Interviewer: The target is Protein YciF from Verrucomicrobiota: MKLDTLQKLYTEELRDLYNAENQLLKALPKMAKAASSEELKNAFEKHLEQTKGHVERLEQVFEELGETRRVRHAVL

The starting antibody Fv, numbered sequentially along each chain, is: VH: EVQLQQSGADLVKPGASVKLSCTASGFTSTNNRIHWVKQRPEQGLEWIGRIRLDNGETKYDPKFQGKATITTDTSSNTAYLQLSSLTSEDTAVYYCASRPESMIGSLSYWGQGTSVTVSS VL: DIQMTQSPASLSASVGETVTITCRASGNDELLVAWYQQKQGKSPQLLVYSASSLADGVPSRFSGSGSGTQYSLKINSLQPEDFGSYYCQHHYFGIMTFGGGTKLEIK

Predicted starting complex, target first:
Amino acid sequence: MKLDTLQKLYTEELRDLYNAENQLLKALPKMAKAASSEELKNAFEKHLEQTKGHVERLEQVFEELGETRRVRHAVL
Amino acid sequence: EVQLQQSGADLVKPGASVKLSCTASGFTSTNNRIHWVKQRPEQGLEWIGRIRLDNGETKYDPKFQGKATITTDTSSNTAYLQLSSLTSEDTAVYYCASRPESMIGSLSYWGQGTSVTVSS
Amino acid sequence: DIQMTQSPASLSASVGETVTITCRASGNDELLVAWYQQKQGKSPQLLVYSASSLADGVPSRFSGSGSGTQYSLKINSLQPEDFGSYYCQHHYFGIMTFGGGTKLEIK
């Protein structure tokens, strides 16, 4: 398998994870508002904050892949 | 309360450069981002790029690579947009905008806009 | 790269009517979509974030919806102050793109 193909597969995995996290960013505020107990509401809000952190991390990883591709391209 | 104050209007000649400023106040987060948005007369909005005020990291729309340079002065919470090699296509209102941490992917605070006119 | 196509480009409606503005995205990614209102000569103002969450102070007659490839902004019971331009905007991996805009005119 060519190196370019491996990078495409890795990028697609990052996109899948990012898409899942974006679904949670949309759903968790709605779940928190619909929660019947303060404990459940707080759990959803805590999960939302964790999800925001995951999104920031995935964006950073994706940027690092872009930096790596730029450097590799220049060498070739 | 978050506020974004932009520099005044500019009239410039083709081929010159211009540097616009956007000063942020009222932010409590360490990862503040300032975005720049272009709007040509009677046209839509175009995202140029953004900068993180805490570390100077930038991202640009590929269309503005080489045209726009975004910088920051963290001591004054100010972001700058420099536009080079100006042409009539650069005549526009330029907005700075930001988002709070809780609204990832959106721009809830906007500056008043800076008009740049490029004329011979 | 994700393309956003906003429609219609212009729209005329009467006070009290309900209008819907749409944005279509290329691809199958899960976008974060926002909607903005811009009055003539003014800065844009956020109406909706994360596809369906209203920004603070936005009247409840505005609502956003959508997922996947299609997103909509609905304005129920249109008011005179609602005329102006409307923009969708997507965010994906730190890159933002605006739709082409919709000019809403009151009949």
């Amino acid at each position: 398998m060519k190196l370019d193909t491996l990078q495409k597969l890795y990028t697609e995995e990052l996109r899948d994870l990012y898409n899942a996290e974006n679904q949670l960013l949309k759903a968790l505020p709605k779940m928190a508002k619909a929660a019947s107990s303060e404990e459940l509401k707080n759990a959803f809000e805590k999960h939302l904050e964790q999800t925001k952190g995951h999104v920031e991390r995935l964006e950073q990883v994706f940027e690092e892949l872009g930096e790596t591709r730029r450097v590799r391209h220049a060498v070739l | 309360e978050v506020q974004l104050q932009q520099s005044g209007a500019d009239l410039v000649k083709p081929g010159a450069s211009v540097k616009l400023s956007c000063t942020a106040s009222g932010f409590t987060s360490t990862n503040n981002r300032i975005h720049w948005v272009k709007q040509r007369p009677e046209q839509g909005l175009e995202w140029i790029g953004r900068i993180r005020l805490d570390n100077g990291e930038t991202k640009y729309d590929p269309k503005f690579q080489g045209k726009a340079t975004i910088t920051t002065d963290t001591s004054s919470n100010t972001a700058y947009l420099q536009l080079s090699s100006l042409t009539s296509e650069d005549t526009a209102v330029y907005y700075c905008a930001s988002r709070p941490e809780s609204m990832i992917g959106s721009l809830s605070y906007w500056g008043q806009g800076t008009s740049v006119t490029v004329s011979s | 790269d994700i393309q956003m196509t906003q429609s219609p480009a212009s729209l005329s409606a009467s006070v009290g009517e309900t209008v819907t503005i749409t944005c279509r995205a290329s691809g199958n990614d899960e976008l974060l979509v926002a909607w903005y209102q811009q009055k003539q000569g003014k800065s844009p103002q956020l109406l909706v974030y994360s596809a369906s969450s209203l920004a603070d102070g936005v009247p409840s007659r505005f609502s956003g919806s959508g997922s996947g490839t299609q997103y909509s902004l609905k304005i129920n019971s249109l008011q005179p102050e609602d005329f102006g331009s409307y923009y969708c905007q997507h965010h994906y991996f730190g890159i933002m793109t605006f739709g082409g805009g919709t000019k809403l005119e009151i009949k």

Designer: Every structure and binding effect here is predicted by computation, not measured in a laboratory.

Interviewer: In the first trial, does VH S102D+I104Y with VL L32H make a better binder than the starting sequence?

Designer: No, it's predicted to be a poorer one. In CDR-H3, VH Ser102 grazes the target's Lys52 and VH Ile104 rests against it, while VL Leu32 in CDR-L1 lies against the target's Asn22 and Leu25. The mutant has no reliable placement on the target, and the blame can't be divided among the mutations. The start remains the parent sequence.

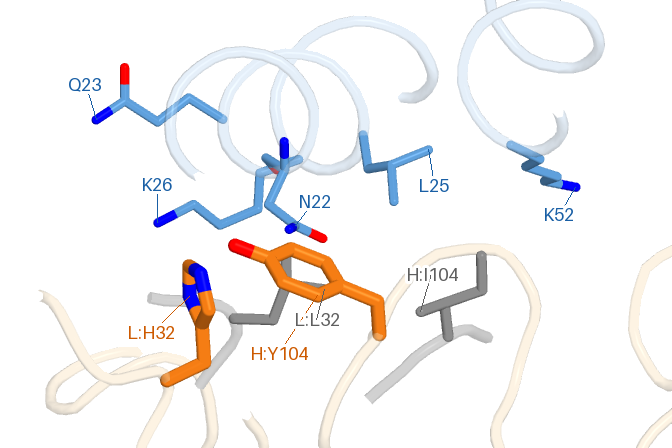
VH I104Y and VL L32H near target Asn22, Leu25 and Lys52, with old side chains gray, new ones orange and target residues blue. These views use one predicted model apiece and draw its polar contacts as dashes; only those that persist from model to model count as bonds in the text.

Interviewer: Does VL L32H alone leave binding intact?

Designer: No, it impairs predicted binding, so the parent sequence stays. Leucine offers a nonpolar surface to the target's Leu25, whereas histidine is flat and more polar. No trustworthy complex emerges, which suggests the ring is a poor substitute here.

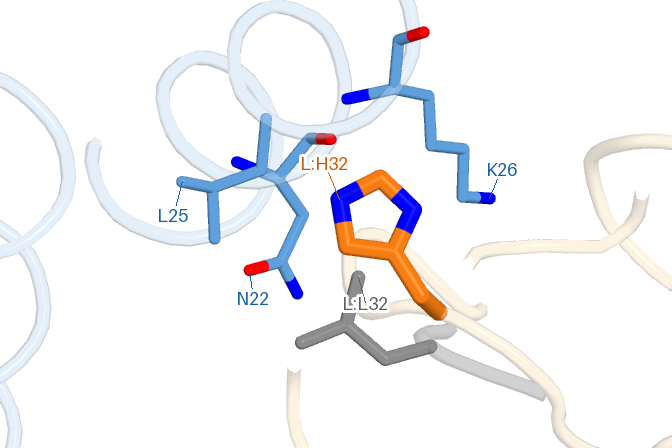
VL L32H beside target Asn22, Leu25 and Lys26.

Interviewer: Does VL L32G weaken or strengthen binding?

Designer: It weakens it in the prediction and isn't kept. Glycine removes the side chain that meets the target's Asn22 and Leu25, and the docking becomes uncertain. Taken with histidine, this implies that the position needs leucine's shape and nonpolar bulk.

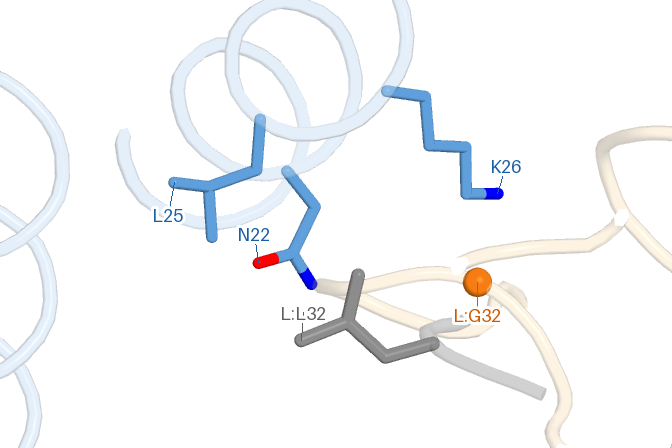
VL L32G with target Asn22, Leu25 and Lys26.

Interviewer: What does VL F93Y do to the strength of the complex?

Designer: It's predicted to weaken it, so we keep the parent sequence. VL Phe93 in CDR-L3 nestles among the target's Arg15, Tyr18, Leu58, Glu59 and Phe62, with a backbone hydrogen bond to Tyr18. Tyrosine adds only a hydroxyl, yet no convincing arrangement results. That polar tip may fit badly in a partly hydrophobic site.

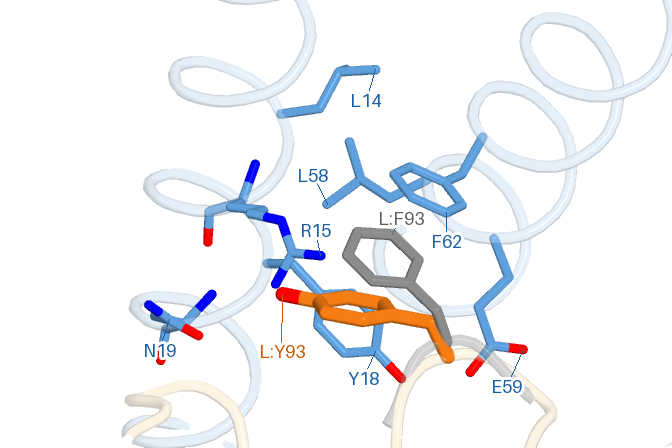
VL F93Y among target Arg15, Tyr18, Leu58, Glu59 and Phe62.

Interviewer: Is VH E57D with VL D29S+F93Y an improvement?

Designer: No, it's modelled as a poorer binder, with no settled position, and is dropped. VH Glu57 in CDR-H2 sits near the target's like-charged Glu63, and aspartate keeps that charge. Serine can't reproduce the salt bridge from VL Asp29 to the target's Arg15. Since F93Y is unfavorable alone, we learn little about the other mutations.

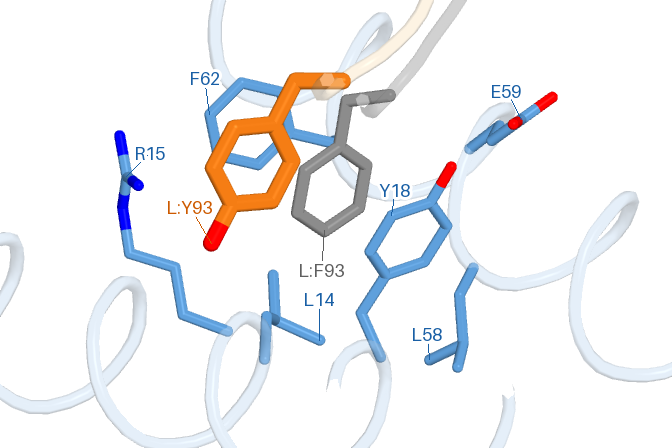
VL F93Y surrounded by target Leu14, Tyr18, Leu58 and Phe62.

Interviewer: Does VL S50L preserve binding?

Designer: Yes, and it improves it in the prediction. VL Ser50 in CDR-L2 only brushes the target's Lys26, but leucine settles against the target's Leu25. Covering that hydrophobic side chain plausibly explains the gain. VL Glu30 also comes to rest against Lys26, while VH Ile104 loses its packing with Lys52. This becomes the parent sequence.

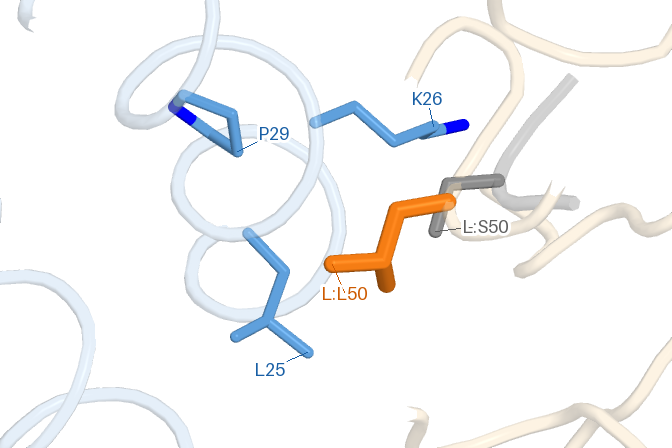
VL S50L near target Leu25, Lys26 and Pro29.

Interviewer: Does VL L31Q+S53V+Y92D weaken or strengthen binding?

Designer: It greatly weakens predicted binding, and none of it carries forward. In the parent sequence, the VL Leu31 backbone hydrogen-bonds to the target's Lys26, and VL Ser53 skims its Pro29. VL Tyr92 lies against the target's Tyr18 and Asn19, hydrogen-bonding to the latter. Trading that ring for a small acid could be costly, but the mutant can't be placed reliably and no cause is isolated.

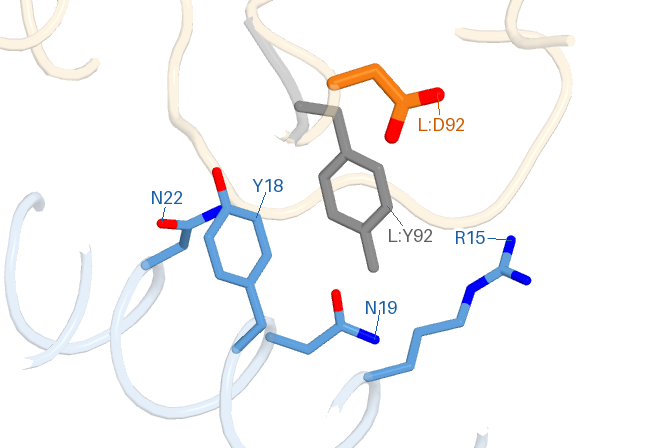
VL Y92D with target Arg15, Tyr18, Asn19 and Asn22.

Interviewer: What does VL L31G do to the complex?

Designer: It's predicted to strengthen it, and joins S50L in the parent sequence. The hydrogen bond to the target's Lys26 survives because it uses the backbone. Neighboring VL Leu32 now leans on Lys26 too, although VL Asp29 loses its hydrogen bond to the target's Asn19. Glycine may give the loop room or flexibility to settle against the helix.

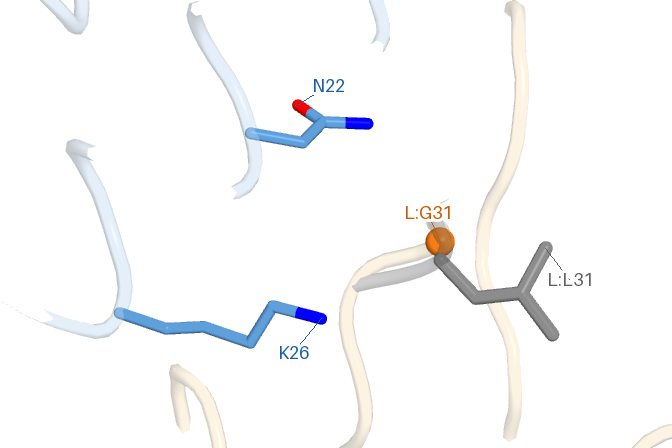
VL L31G beside target Asn22 and Lys26.

Interviewer: Does VL G31S+Y92F+G94V give a better binder?

Designer: No, a far poorer one by prediction, so it's set aside. Phenylalanine lacks the hydroxyl that probably supplies VL Tyr92's hydrogen bond to the target's Asn19. VL Gly31 bonds to the target's Lys26, and VL Gly94 lightly touches its Tyr18 and Glu59. Replacing those glycines might strain the loops, but without a dependable structure these explanations can't be separated.

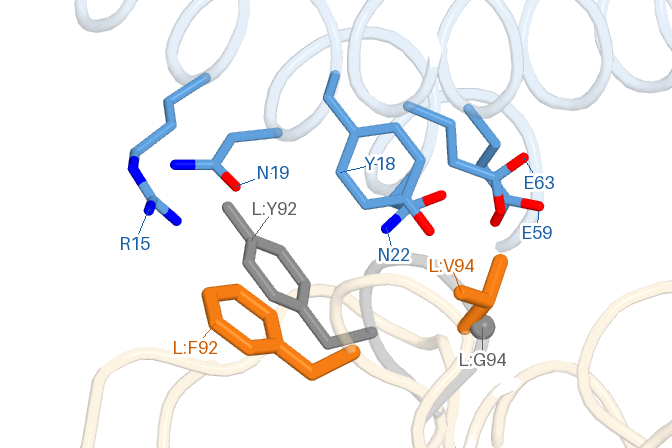
VL Y92F+G94V near target Tyr18, Asn19 and Glu59.

Interviewer: Does binding hold up with VL E30L+L50K+F93L?

Designer: No, predicted binding is severely impaired, and the parent sequence stands. VL Glu30 lies along the target's Asn19, Asn22 and Gln23 and forms a salt bridge with Lys26, which leucine cannot do. Lysine brings charge to VL Leu50's contact with the target's Leu25, and F93L shrinks the side chain against its Tyr18 and Phe62. No clear docking remains to show which matters.

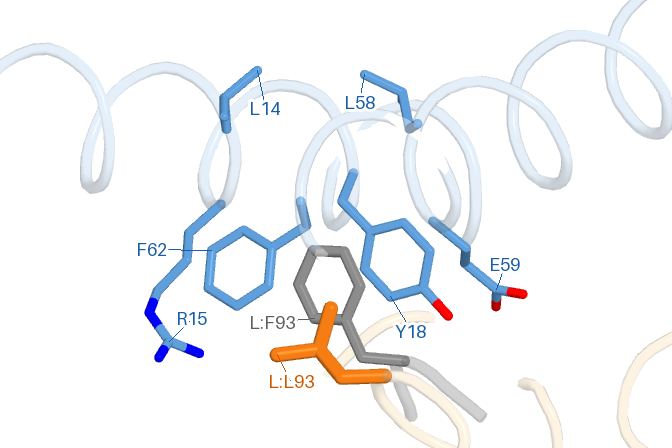
VL F93L among target Tyr18, Leu58, Glu59 and Phe62.

Interviewer: Does VL E30I+G31L+L50S weaken or strengthen binding?

Designer: It weakens it sharply in the model, leaves the placement unresolved and is discarded. G31L and L50S undo both earlier gains, so this is the starting sequence with isoleucine at VL 30. Losing the salt bridge to the target's Lys26 may add to the cost of those reversals.

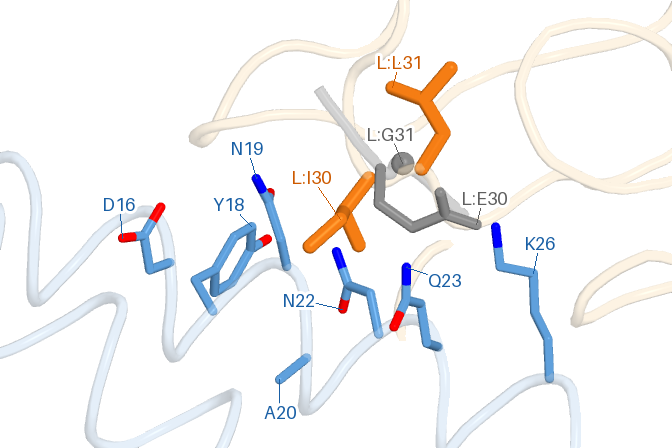
VL E30I+G31L beside target Asn19, Asn22, Gln23 and Lys26.

Interviewer: What does VL L50K alone do to the strength of the complex?

Designer: It's predicted to weaken it greatly, so leucine stays. The mutant finds no credible fit. Lysine would put a positive charge by the target's hydrophobic Leu25, with Lys26 and Lys52 nearby, so repulsion and poorer packing are both plausible. This mutation could by itself account for the result of E30L+L50K+F93L.

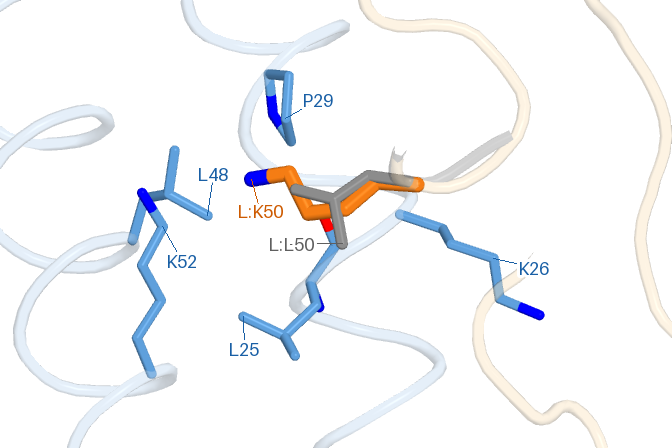
VL L50K near target Leu25, Lys26, Leu48 and Lys52.

Interviewer: Is the VL D29S+G31Y+L50F version better than the parent sequence?

Designer: No, it's computed to bind far more poorly and isn't adopted. VL Asp29 by now only grazes the target's Arg15 and Asn19. The other mutations put aromatic rings where VL Gly31 meets the target's Lys26 and VL Leu50 meets its Leu25. Crowding is possible, but the structure is too uncertain to confirm it.

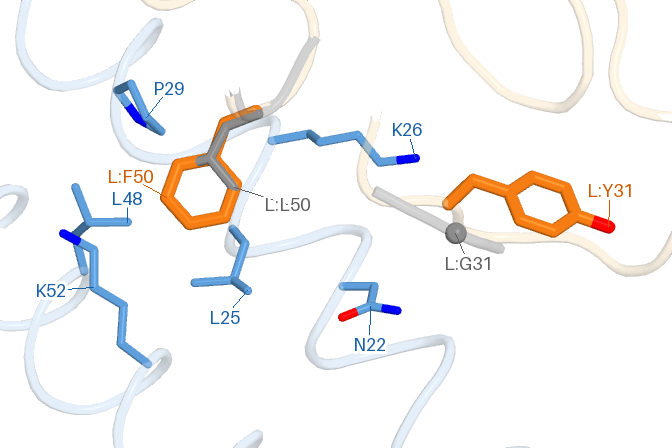
VL G31Y+L50F with target Asn22, Leu25, Lys26 and Leu48.

Interviewer: Does VL Y92G leave binding intact?

Designer: No, it badly impairs predicted binding, so tyrosine is retained. Glycine removes the ring lying against the target's Tyr18 and Asn19, along with the side chain's ability to hydrogen-bond, and no well-defined complex remains. As a lone mutation, it is direct evidence that this position matters.

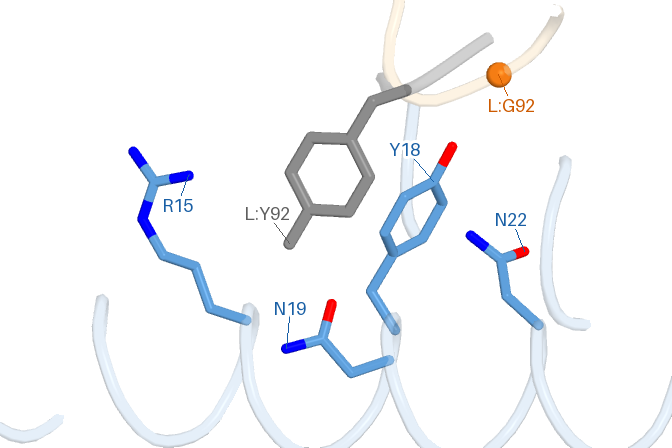
VL Y92G beside target Arg15, Tyr18, Asn19 and Asn22.

Interviewer: Does VH N31R+E57L with VL F93L weaken or strengthen binding?

Designer: It strengthens predicted binding, and all three enter the parent sequence. VH Asn31 in CDR-H1 has no lasting contact, whereas arginine reaches the target's Gln60, lying against it and hydrogen-bonding. VH Leu57 rests on the target's Glu63 and Glu64, probably relieving the repulsion from the old glutamate. VL Leu93 keeps the backbone bond to the target's Tyr18 and contacts Arg15, Tyr18 and Phe62.

The binder also shifts. At the target's Glu63, VH Arg33 gains a salt bridge and VH Arg50 and Arg52 gain packing, while VH Lys59 lets go. VL Glu30 loses its backbone bond to the target's Asn19. No single mutation can claim the improvement.

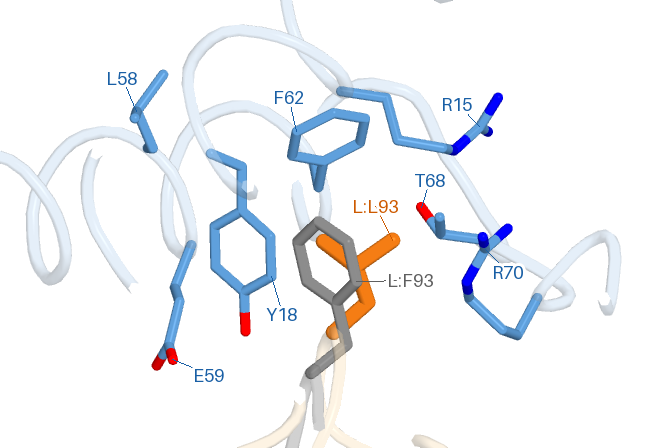
VL F93L among target Arg15, Tyr18, Glu59 and Phe62.

Interviewer: What does VH R50N+E101H with VL Y92Q do to the complex?

Designer: It weakens it greatly in the prediction, so the parent sequence is unchanged. VH Glu101 sits by the target's like-charged Glu56, and histidine instead hydrogen-bonds to Glu49 and Glu56. VL Gln92 keeps the hydrogen bond to the target's Asn19 and still touches Tyr18, but no longer packs against Asn19.

Meanwhile, VH Asn50 gives up arginine's salt bridge to the target's Glu63, and the bridges from VH Arg33 to Glu56 and VH Arg52 to Glu64 disappear. Those losses may outweigh the new bonds, though the mutations' separate effects are unknown.

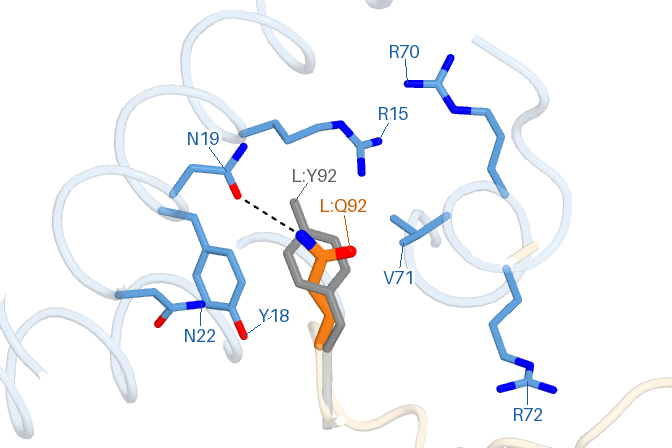
VL Y92Q near target Arg15, Tyr18, Asn19 and Asn22.

Interviewer: Which design comes out best overall?

Designer: The one carrying VH N31R+E57L and VL L31G+S50L+F93L. It's predicted to bind far better than the start, with a confidently modelled interface.

Its sequence is: VH: EVQLQQSGADLVKPGASVKLSCTASGFTSTRNRIHWVKQRPEQGLEWIGRIRLDNGLTKYDPKFQGKATITTDTSSNTAYLQLSSLTSEDTAVYYCASRPESMIGSLSYWGQGTSVTVSS VL: DIQMTQSPASLSASVGETVTITCRASGNDEGLVAWYQQKQGKSPQLLVYLASSLADGVPSRFSGSGSGTQYSLKINSLQPEDFGSYYCQHHYLGIMTFGGGTKLEIK

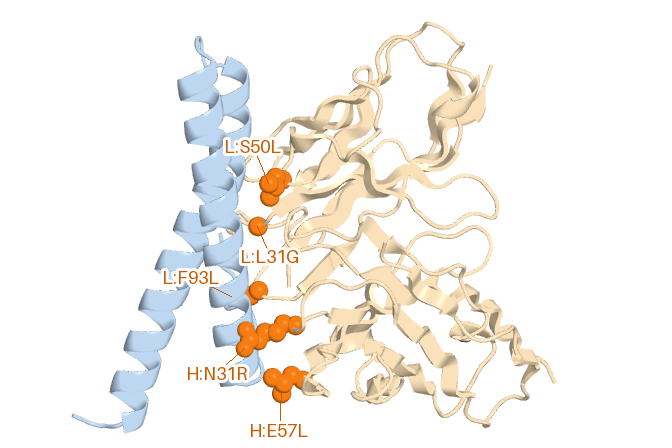
The whole final complex, with the target pale blue, the binder pale orange and side chains that differ from the start as orange spheres.

Interviewer: What does this target want from a binder?

Designer: The predictions favor positive charge facing its acidic helix. VH Arg33, Arg50, Arg52 and Arg99 pair with the target's Glu56, Glu59, Glu63 and Glu64. The best design also has VH Arg31 reaching the target's Gln60 and an uncharged leucine at VH 57, though these are supported only in combination.

Around the target's Leu25, they favor aliphatic side chains: VL Leu32 and Leu50, joined by VH Ile104. At its Lys26, they favor an acidic VL Glu30 and a glycine at VL 31 that bonds through the backbone. By its Tyr18, they favor tyrosine at VL 92 for packing and hydrogen bonding, and nonpolar leucine or phenylalanine at VL 93.

The clearest things to avoid are histidine or glycine at VL 32, lysine at VL 50, glycine at VL 92 and tyrosine at VL 93, since each alone lowers predicted binding.